Client: How does a small helical binder cover exposed hydrophobic side chains while satisfying the charged and polar groups around them? That is the problem at this site on threonylcarbamoyl-AMP synthase from Alteromonadaceae.

The target sequence is MQSFEHAFHHHRCFAYPTEAVFGLGCDPLSETAMMEILRLKSRPVEKGVILIAATFEQLRPFVHIDRLPIEHQQKAFDSWPGPFTWLLPKSALTPTWVSGDSDLVAVRVSNHPLVQKMCQLVGSPMISTSANPASMEPARSSDEVRSYFGSDLLIIEGSLGEQQTPSTIINGLNLETLRA

The starting minibinder is MISEERFKYMEKAYEERKASKDPKQDEDIRDAIKALMLLIKQQYEFLKKNPREGDEPAMLRLLELNGKAEKLLN

The predicted pose of the binder on its target:
Amino acid sequence: MQSFEHAFHHHRCFAYPTEAVFGLGCDPLSETAMMEILRLKSRPVEKGVILIAATFEQLRPFVHIDRLPIEHQQKAFDSWPGPFTWLLPKSALTPTWVSGDSDLVAVRVSNHPLVQKMCQLVGSPMISTSANPASMEPARSSDEVRSYFGSDLLIIEGSLGEQQTPSTIINGLNLETLRA
Amino acid sequence: MISEERFKYMEKAYEERKASKDPKQDEDIRDAIKALMLLIKQQYEFLKKNPREGDEPAMLRLLELNGKAEKLLN
């Protein structure tokens, strides 16, 4: 974990296990680390990525959850920690490389113990996007991450969670499920 | 950690929108400054709860940035 803390604070990206697949992550406020992720993935910045966190309080500066109806807010809080990604109104603090072209930002409070430990150690949410180049399947092991991205990428070793599929995505404004 | 460049960007955006005198833009930028202050507070409390050698300059800077943000809100 010292290598993780060092990478996070020094504008480097890293791979780490999540509930279903390996992800790529960095400090959400680091443009340099985020551009490296986008280069590795060949992903356009317009698509946006997920903020993953240990608690909703870590996400609160990046969102305007209070602009949702109270019942929508409660549904989000009741789903977390868990495999639910919510699209919430972004605050002006949310970098454009996080939200992409959207007025909403995708956020999740993870139940994965290693993700929780990582976010607690740095006191911050992290970027989360699947660990794969464009058009490839997400990596499900450290060996697959190394196969895709080479040996220079820091990989946080650990197990995937129990989830077999990606998180559910829900639009906070209208409660539409965009991905089950 | 919030950067000097990010803070200066927000400060400049606030001054430009305040000069516009559009009430909707004023509300938006005030919300952005409140979000910035929340993040600064969270980063300060994290460093306070997790003391490490050499964090004192960062903690002092966070207090300074919070004070500047408060002045922007009045």

Consultant: Burying nonpolar surface generally helps, while burying an unpartnered polar group carries a cost. Every structure and binding change here comes from a model assessing predicted interfaces, not from measurement. Each round alters the best design so far, the parent sequence.

Client: What happens with A35Y, F46Q and R52N?

Consultant: Predicted binding is greatly reduced, with no reliable placement of the binder. In the parent, helix 2's Ala35 grazes target Pro61, Ser91 and Leu93, Phe46 rests on target Leu121, Val122 and Gly123, and loop residue Arg52 pairs with target Glu5. Crowding, lost hydrophobic cover or lost charge could each contribute.

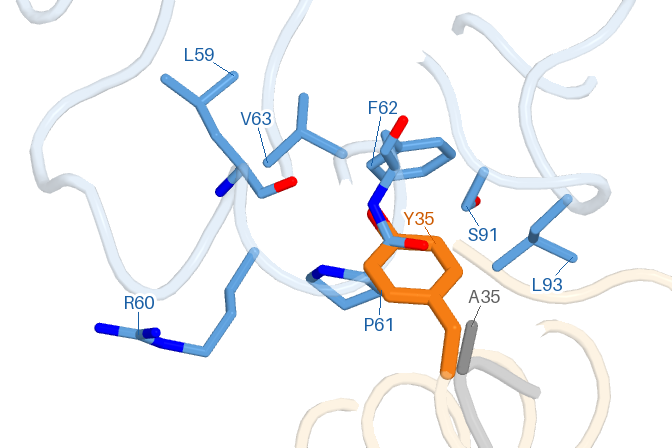
A35Y laid onto the parent's pose near target Pro61, Ser91 and Leu93, with the old side chain gray, the new orange and the target blue. Only one of the repeated predictions is pictured each time, with dashes for its possible hydrogen bonds; the description keeps to bonds found in a majority of the models.

Client: And I2V, in the binder's opening loop?

Consultant: Predicted binding is essentially unchanged. Either side chain only brushes target Leu29, so one carbon probably matters little. Binder Arg6 gains a contact with target Pro95, but the parent stays.

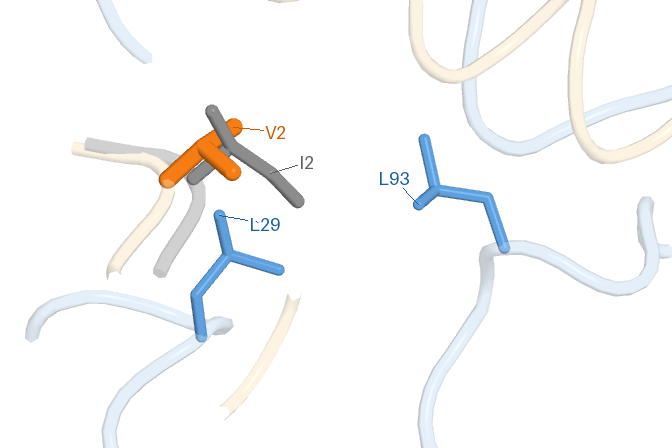
I2V with target Leu29 and Leu93.

Client: What about L38F, on helix 2?

Consultant: This reduces predicted binding. Leucine and phenylalanine both lie against target Arg60 and Pro61, so the contacts offer no explanation. The rigid ring may fit less comfortably.

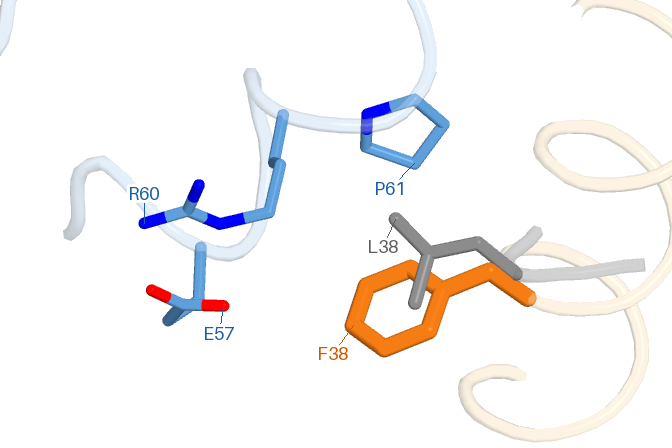
L38F with target Glu57, Arg60 and Pro61.

Client: How does Q42K, on the same helix, fare?

Consultant: Predicted binding is reduced, and the model finds no convincing pose. Binder Gln42 hydrogen-bonds to the backbone of target Glu57 and leans on Pro61. A charged amine may be a poor replacement for its neutral amide.

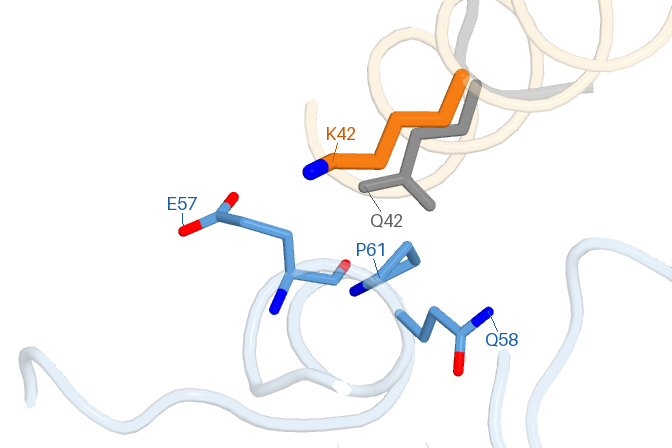
Q42K laid onto the parent's pose beside target Glu57, Gln58 and Pro61.

Client: What do D31S, A32T and L38T do together on helix 2?

Consultant: They leave predicted binding about unchanged, in a different pose. Binder position 31 loses its salt bridge to target Arg67, and position 38 lets go of target Arg60 and Pro61. Thr32 settles against target Leu93, whereas alanine only skimmed Ala92. The new arrangement may offset the losses, but it is not kept.

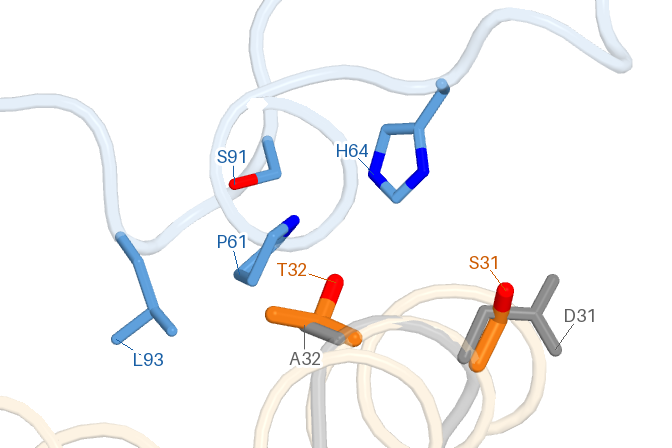
A32T and D31S near target Pro61, His64, Ser91 and Leu93, with the old binder laid onto the new pose.

Client: And L36Y, also on helix 2?

Consultant: Predicted binding is greatly improved. Both side chains make only glancing contact with target Leu93, so the local contacts do not explain it. The pose shifts, bringing binder Met1 and Ser3 against target His9, and binder Glu5 against target His11. The benefit may come from that repositioning. This becomes the parent sequence.

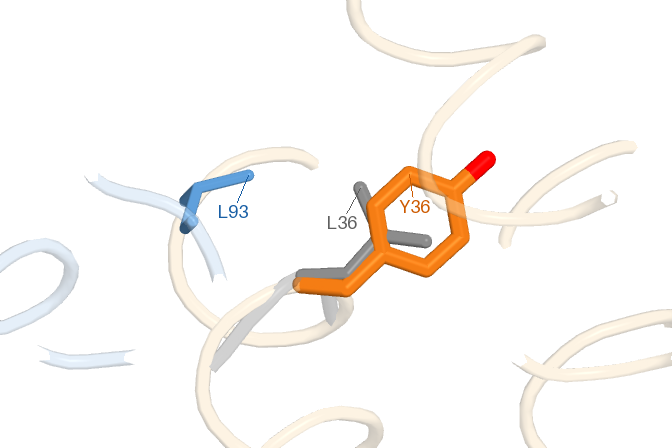
L36Y with target Leu93.

Client: What comes of Y9K, Q42E and F46E?

Consultant: Predicted binding is sharply reduced, and no dependable pose emerges. Tyr9, on binder helix 1, normally nestles against target Leu29, Pro95 and Trp97 and hydrogen-bonds to the Leu93 backbone. Charges replace that ring, the Phe46 ring and the Gln42 amide. Burying them is plausibly costly, though their effects cannot be separated.

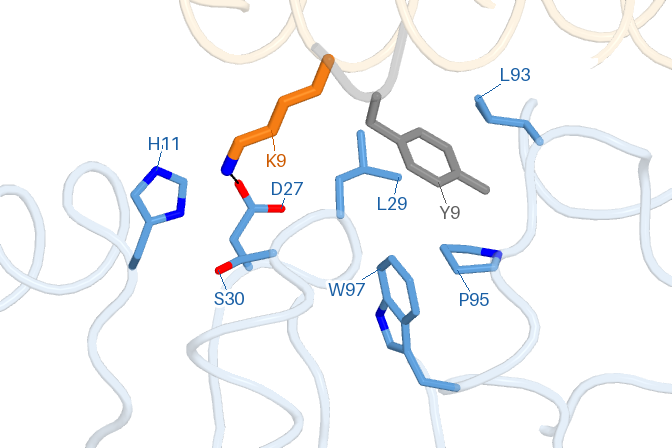
Y9K with target residues including Leu29, Leu93, Pro95 and Trp97.

Client: How about R6K, Q42R and F46K?

Consultant: Again predicted binding is greatly reduced, without a trustworthy pose. On binder helix 1, Arg6 forms a salt bridge with target Asp27, contacts Leu29 and hydrogen-bonds to Ser124. Lysine keeps the charge but offers fewer hydrogen-bonding directions. Positive charges at binder positions 42 and 46 could equally be responsible.

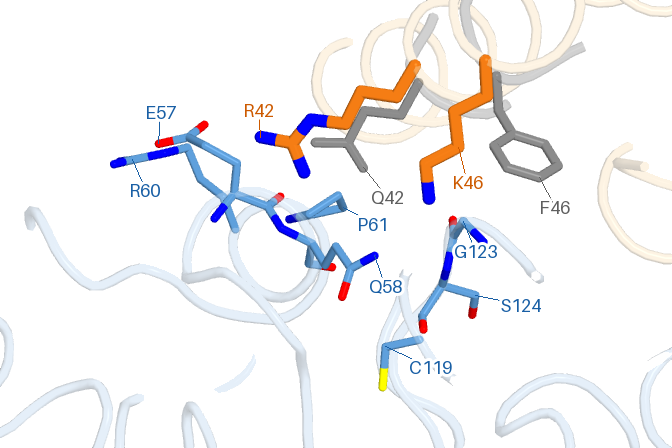
F46K and Q42R laid onto the parent's pose near target Glu57, Pro61 and Gly123.

Client: What does D31E do?

Consultant: It improves predicted binding. Binder Asp31 touches target His64 and pairs with Arg67, yet the longer glutamate has no consistent partner. As the pose shifts, binder Arg17 reaches target Ala92 and binder Asp28 engages target His64. Binder Ser3, Arg6 and Leu38 each lose a contact. The gain therefore seems indirect, and Glu31 is carried forward.

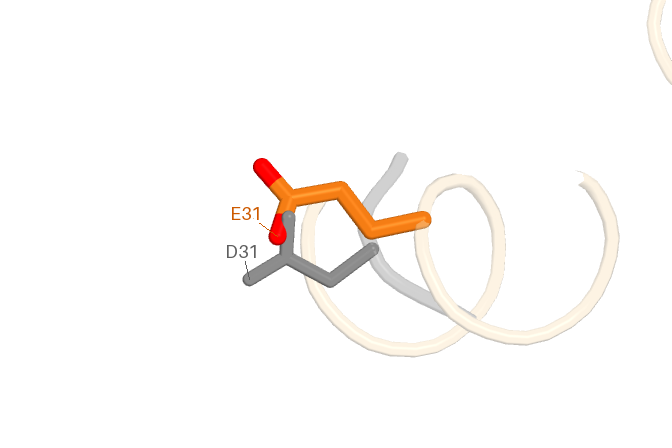
D31E with the old binder laid onto the new pose and no target residue close enough to draw.

Client: And Q42N?

Consultant: Predicted binding is reduced. In this parent, binder Gln42 hardly reaches target Glu57, while asparagine hydrogen-bonds to its backbone. However, the pose shifts, undoing the previous round's Arg17 and Asp28 contacts and restoring those of Ser3, Arg6 and Leu38. The shorter amide may make its bond at the expense of the overall fit.

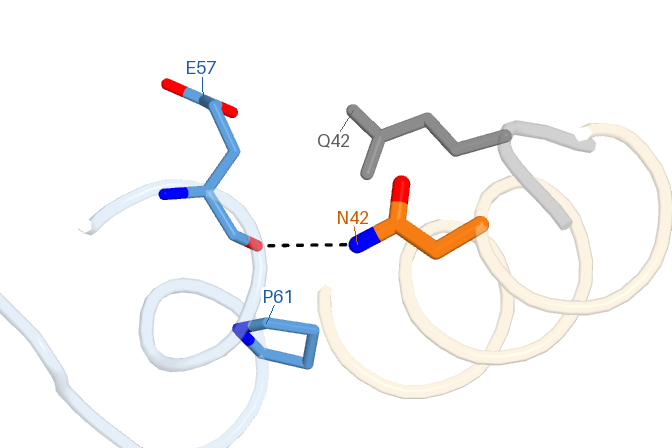
Q42N beside target Glu57 and Pro61, with the old binder laid onto the new pose.

Client: What about R17F, E27P and Y36L?

Consultant: Together they improve predicted binding. On binder helix 1, Phe17 covers target Ala92 and Leu93, where arginine touched Ala92 and hydrogen-bonded to its backbone. Position 27, on helix 2, has no lasting target contact either way. Tyr36 by now lies against target Leu29, Pro61, Phe62 and Leu93, and leucine retains only Leu93.

The pose shifts too. Binder Asp28 releases target His64 and Arg67, binder Glu31 meets His64, and binder Ser3 and Arg6 regain contacts. Phenylalanine suits its nonpolar neighbours, but no substitution can be credited alone. All three enter the parent sequence.

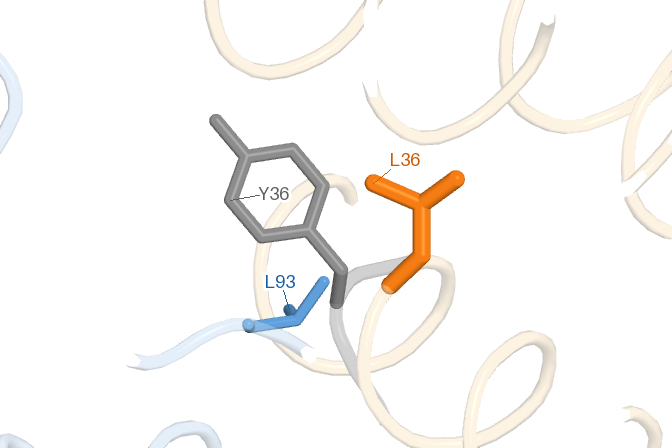
Y36L beside target Leu93, with the old binder laid onto the new pose.

Client: How does E31K fare?

Consultant: Predicted binding is effectively unchanged. Binder Glu31 now pairs with target Arg67. Lysine pairs with target Asp66 instead, sitting near the like charge of Arg67, and both touch His64. Binder Asp28 picks up Arg67, which may compensate. The parent keeps glutamate.

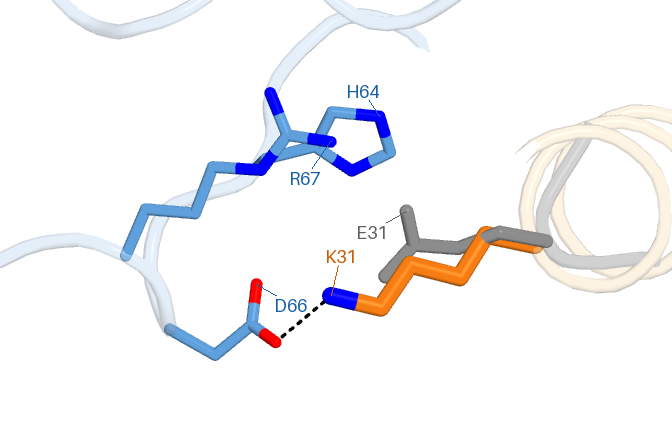
E31K with target His64, Asp66 and Arg67.

Client: And A32I?

Consultant: Here predicted binding is reduced. Isoleucine presses on target Ala92, which alanine scarcely touches, but binder Glu31 loses its Arg67 salt bridge and approaches the negative target Asp66. The extra bulk may disturb neighbouring charges.

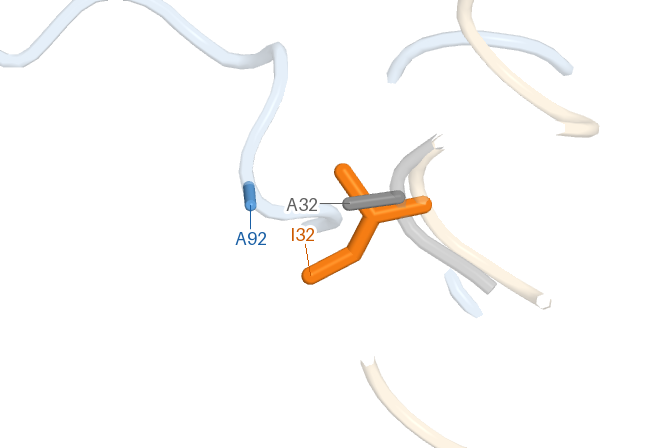
A32I with target Ala92.

Client: What happens with R6M, Y9N and F46Y?

Consultant: Predicted binding is greatly reduced. Binder Met6 keeps target Leu29 but loses Asp27 and Ser124. Binder Asn9 trades the tyrosine's broad packing and Leu93 hydrogen bond for a bond to the target Leu29 backbone. Binder Tyr46 stays on target Val122 and Gly123 and hydrogen-bonds to His9 and the Leu121 backbone. Binder Ser3 loses His9, and Glu31 again leaves Arg67 and nears Asp66. The helix 1 losses are a plausible but unisolated cause.

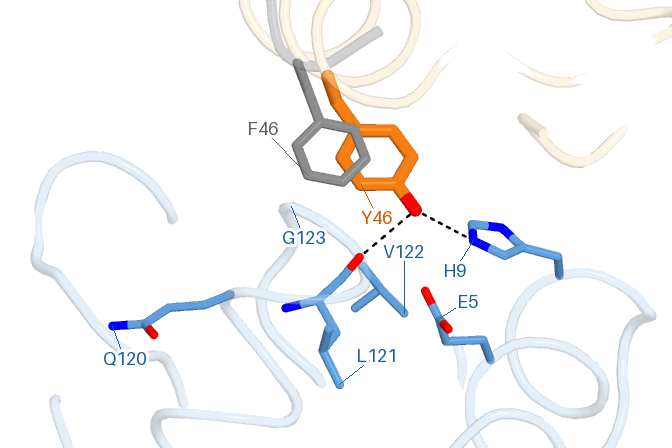
F46Y with target residues including His9, Leu121, Val122 and Gly123.

Client: And Y9W?

Consultant: This leaves predicted binding about unchanged. Tryptophan preserves the contacts with target Leu29, Leu93, Pro95 and Trp97, including the backbone hydrogen bond, although binder Leu39 loses Leu93. Either ring apparently serves, and tyrosine stays.

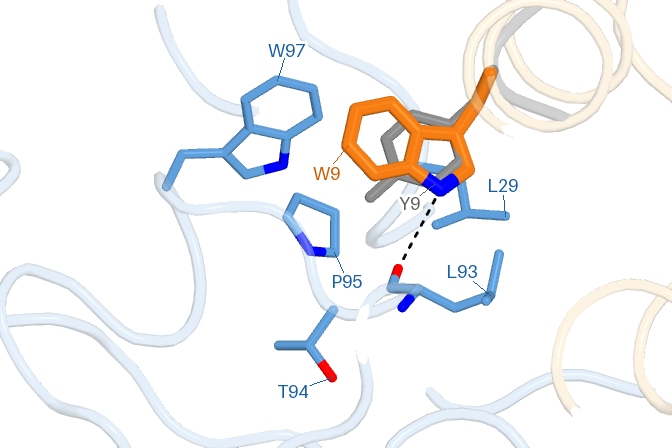
Y9W with target Leu29, Leu93, Thr94, Pro95 and Trp97.

Client: Which design is best overall?

Consultant: The round 11 design, whose predicted binding is greatly improved over the start, with a confidently modelled interface. It carries R17F, E27P and D31E, with position 36 back to leucine.

Its sequence is MISEERFKYMEKAYEEFKASKDPKQDPDIREAIKALMLLIKQQYEFLKKNPREGDEPAMLRLLELNGKAEKLLN

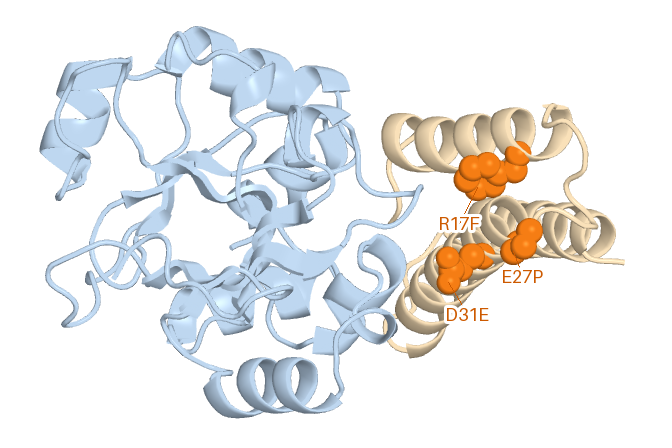
The final complex, with the target pale blue, the binder pale orange and side chains differing from the start as orange spheres.

Client: So what does this target want from a binder?

Consultant: The predictions favor hydrophobic cover with well-placed polar partners. Binder position 9 suits an aromatic hydrogen-bond donor against target Leu29, Pro95 and Trp97. Binder Phe17, Ala35, Leu36 and Leu39 surround target Leu93, while Phe46 covers target Leu121, Val122 and Gly123. Beside target Pro61, leucine is preferred to phenylalanine at binder position 38, and glutamine to lysine or asparagine at 42.

Among the polar contacts, binder Arg6 pairs with target Asp27, binder Arg52 with target Glu5, and binder Glu5 hydrogen-bonds along target Ser30 to Thr32. Binder position 31 tolerates either charge.

The predictions argue against isoleucine at binder position 32. They also suggest avoiding charged or small polar replacements for Tyr9 and Phe46, though that evidence comes only from combined substitutions.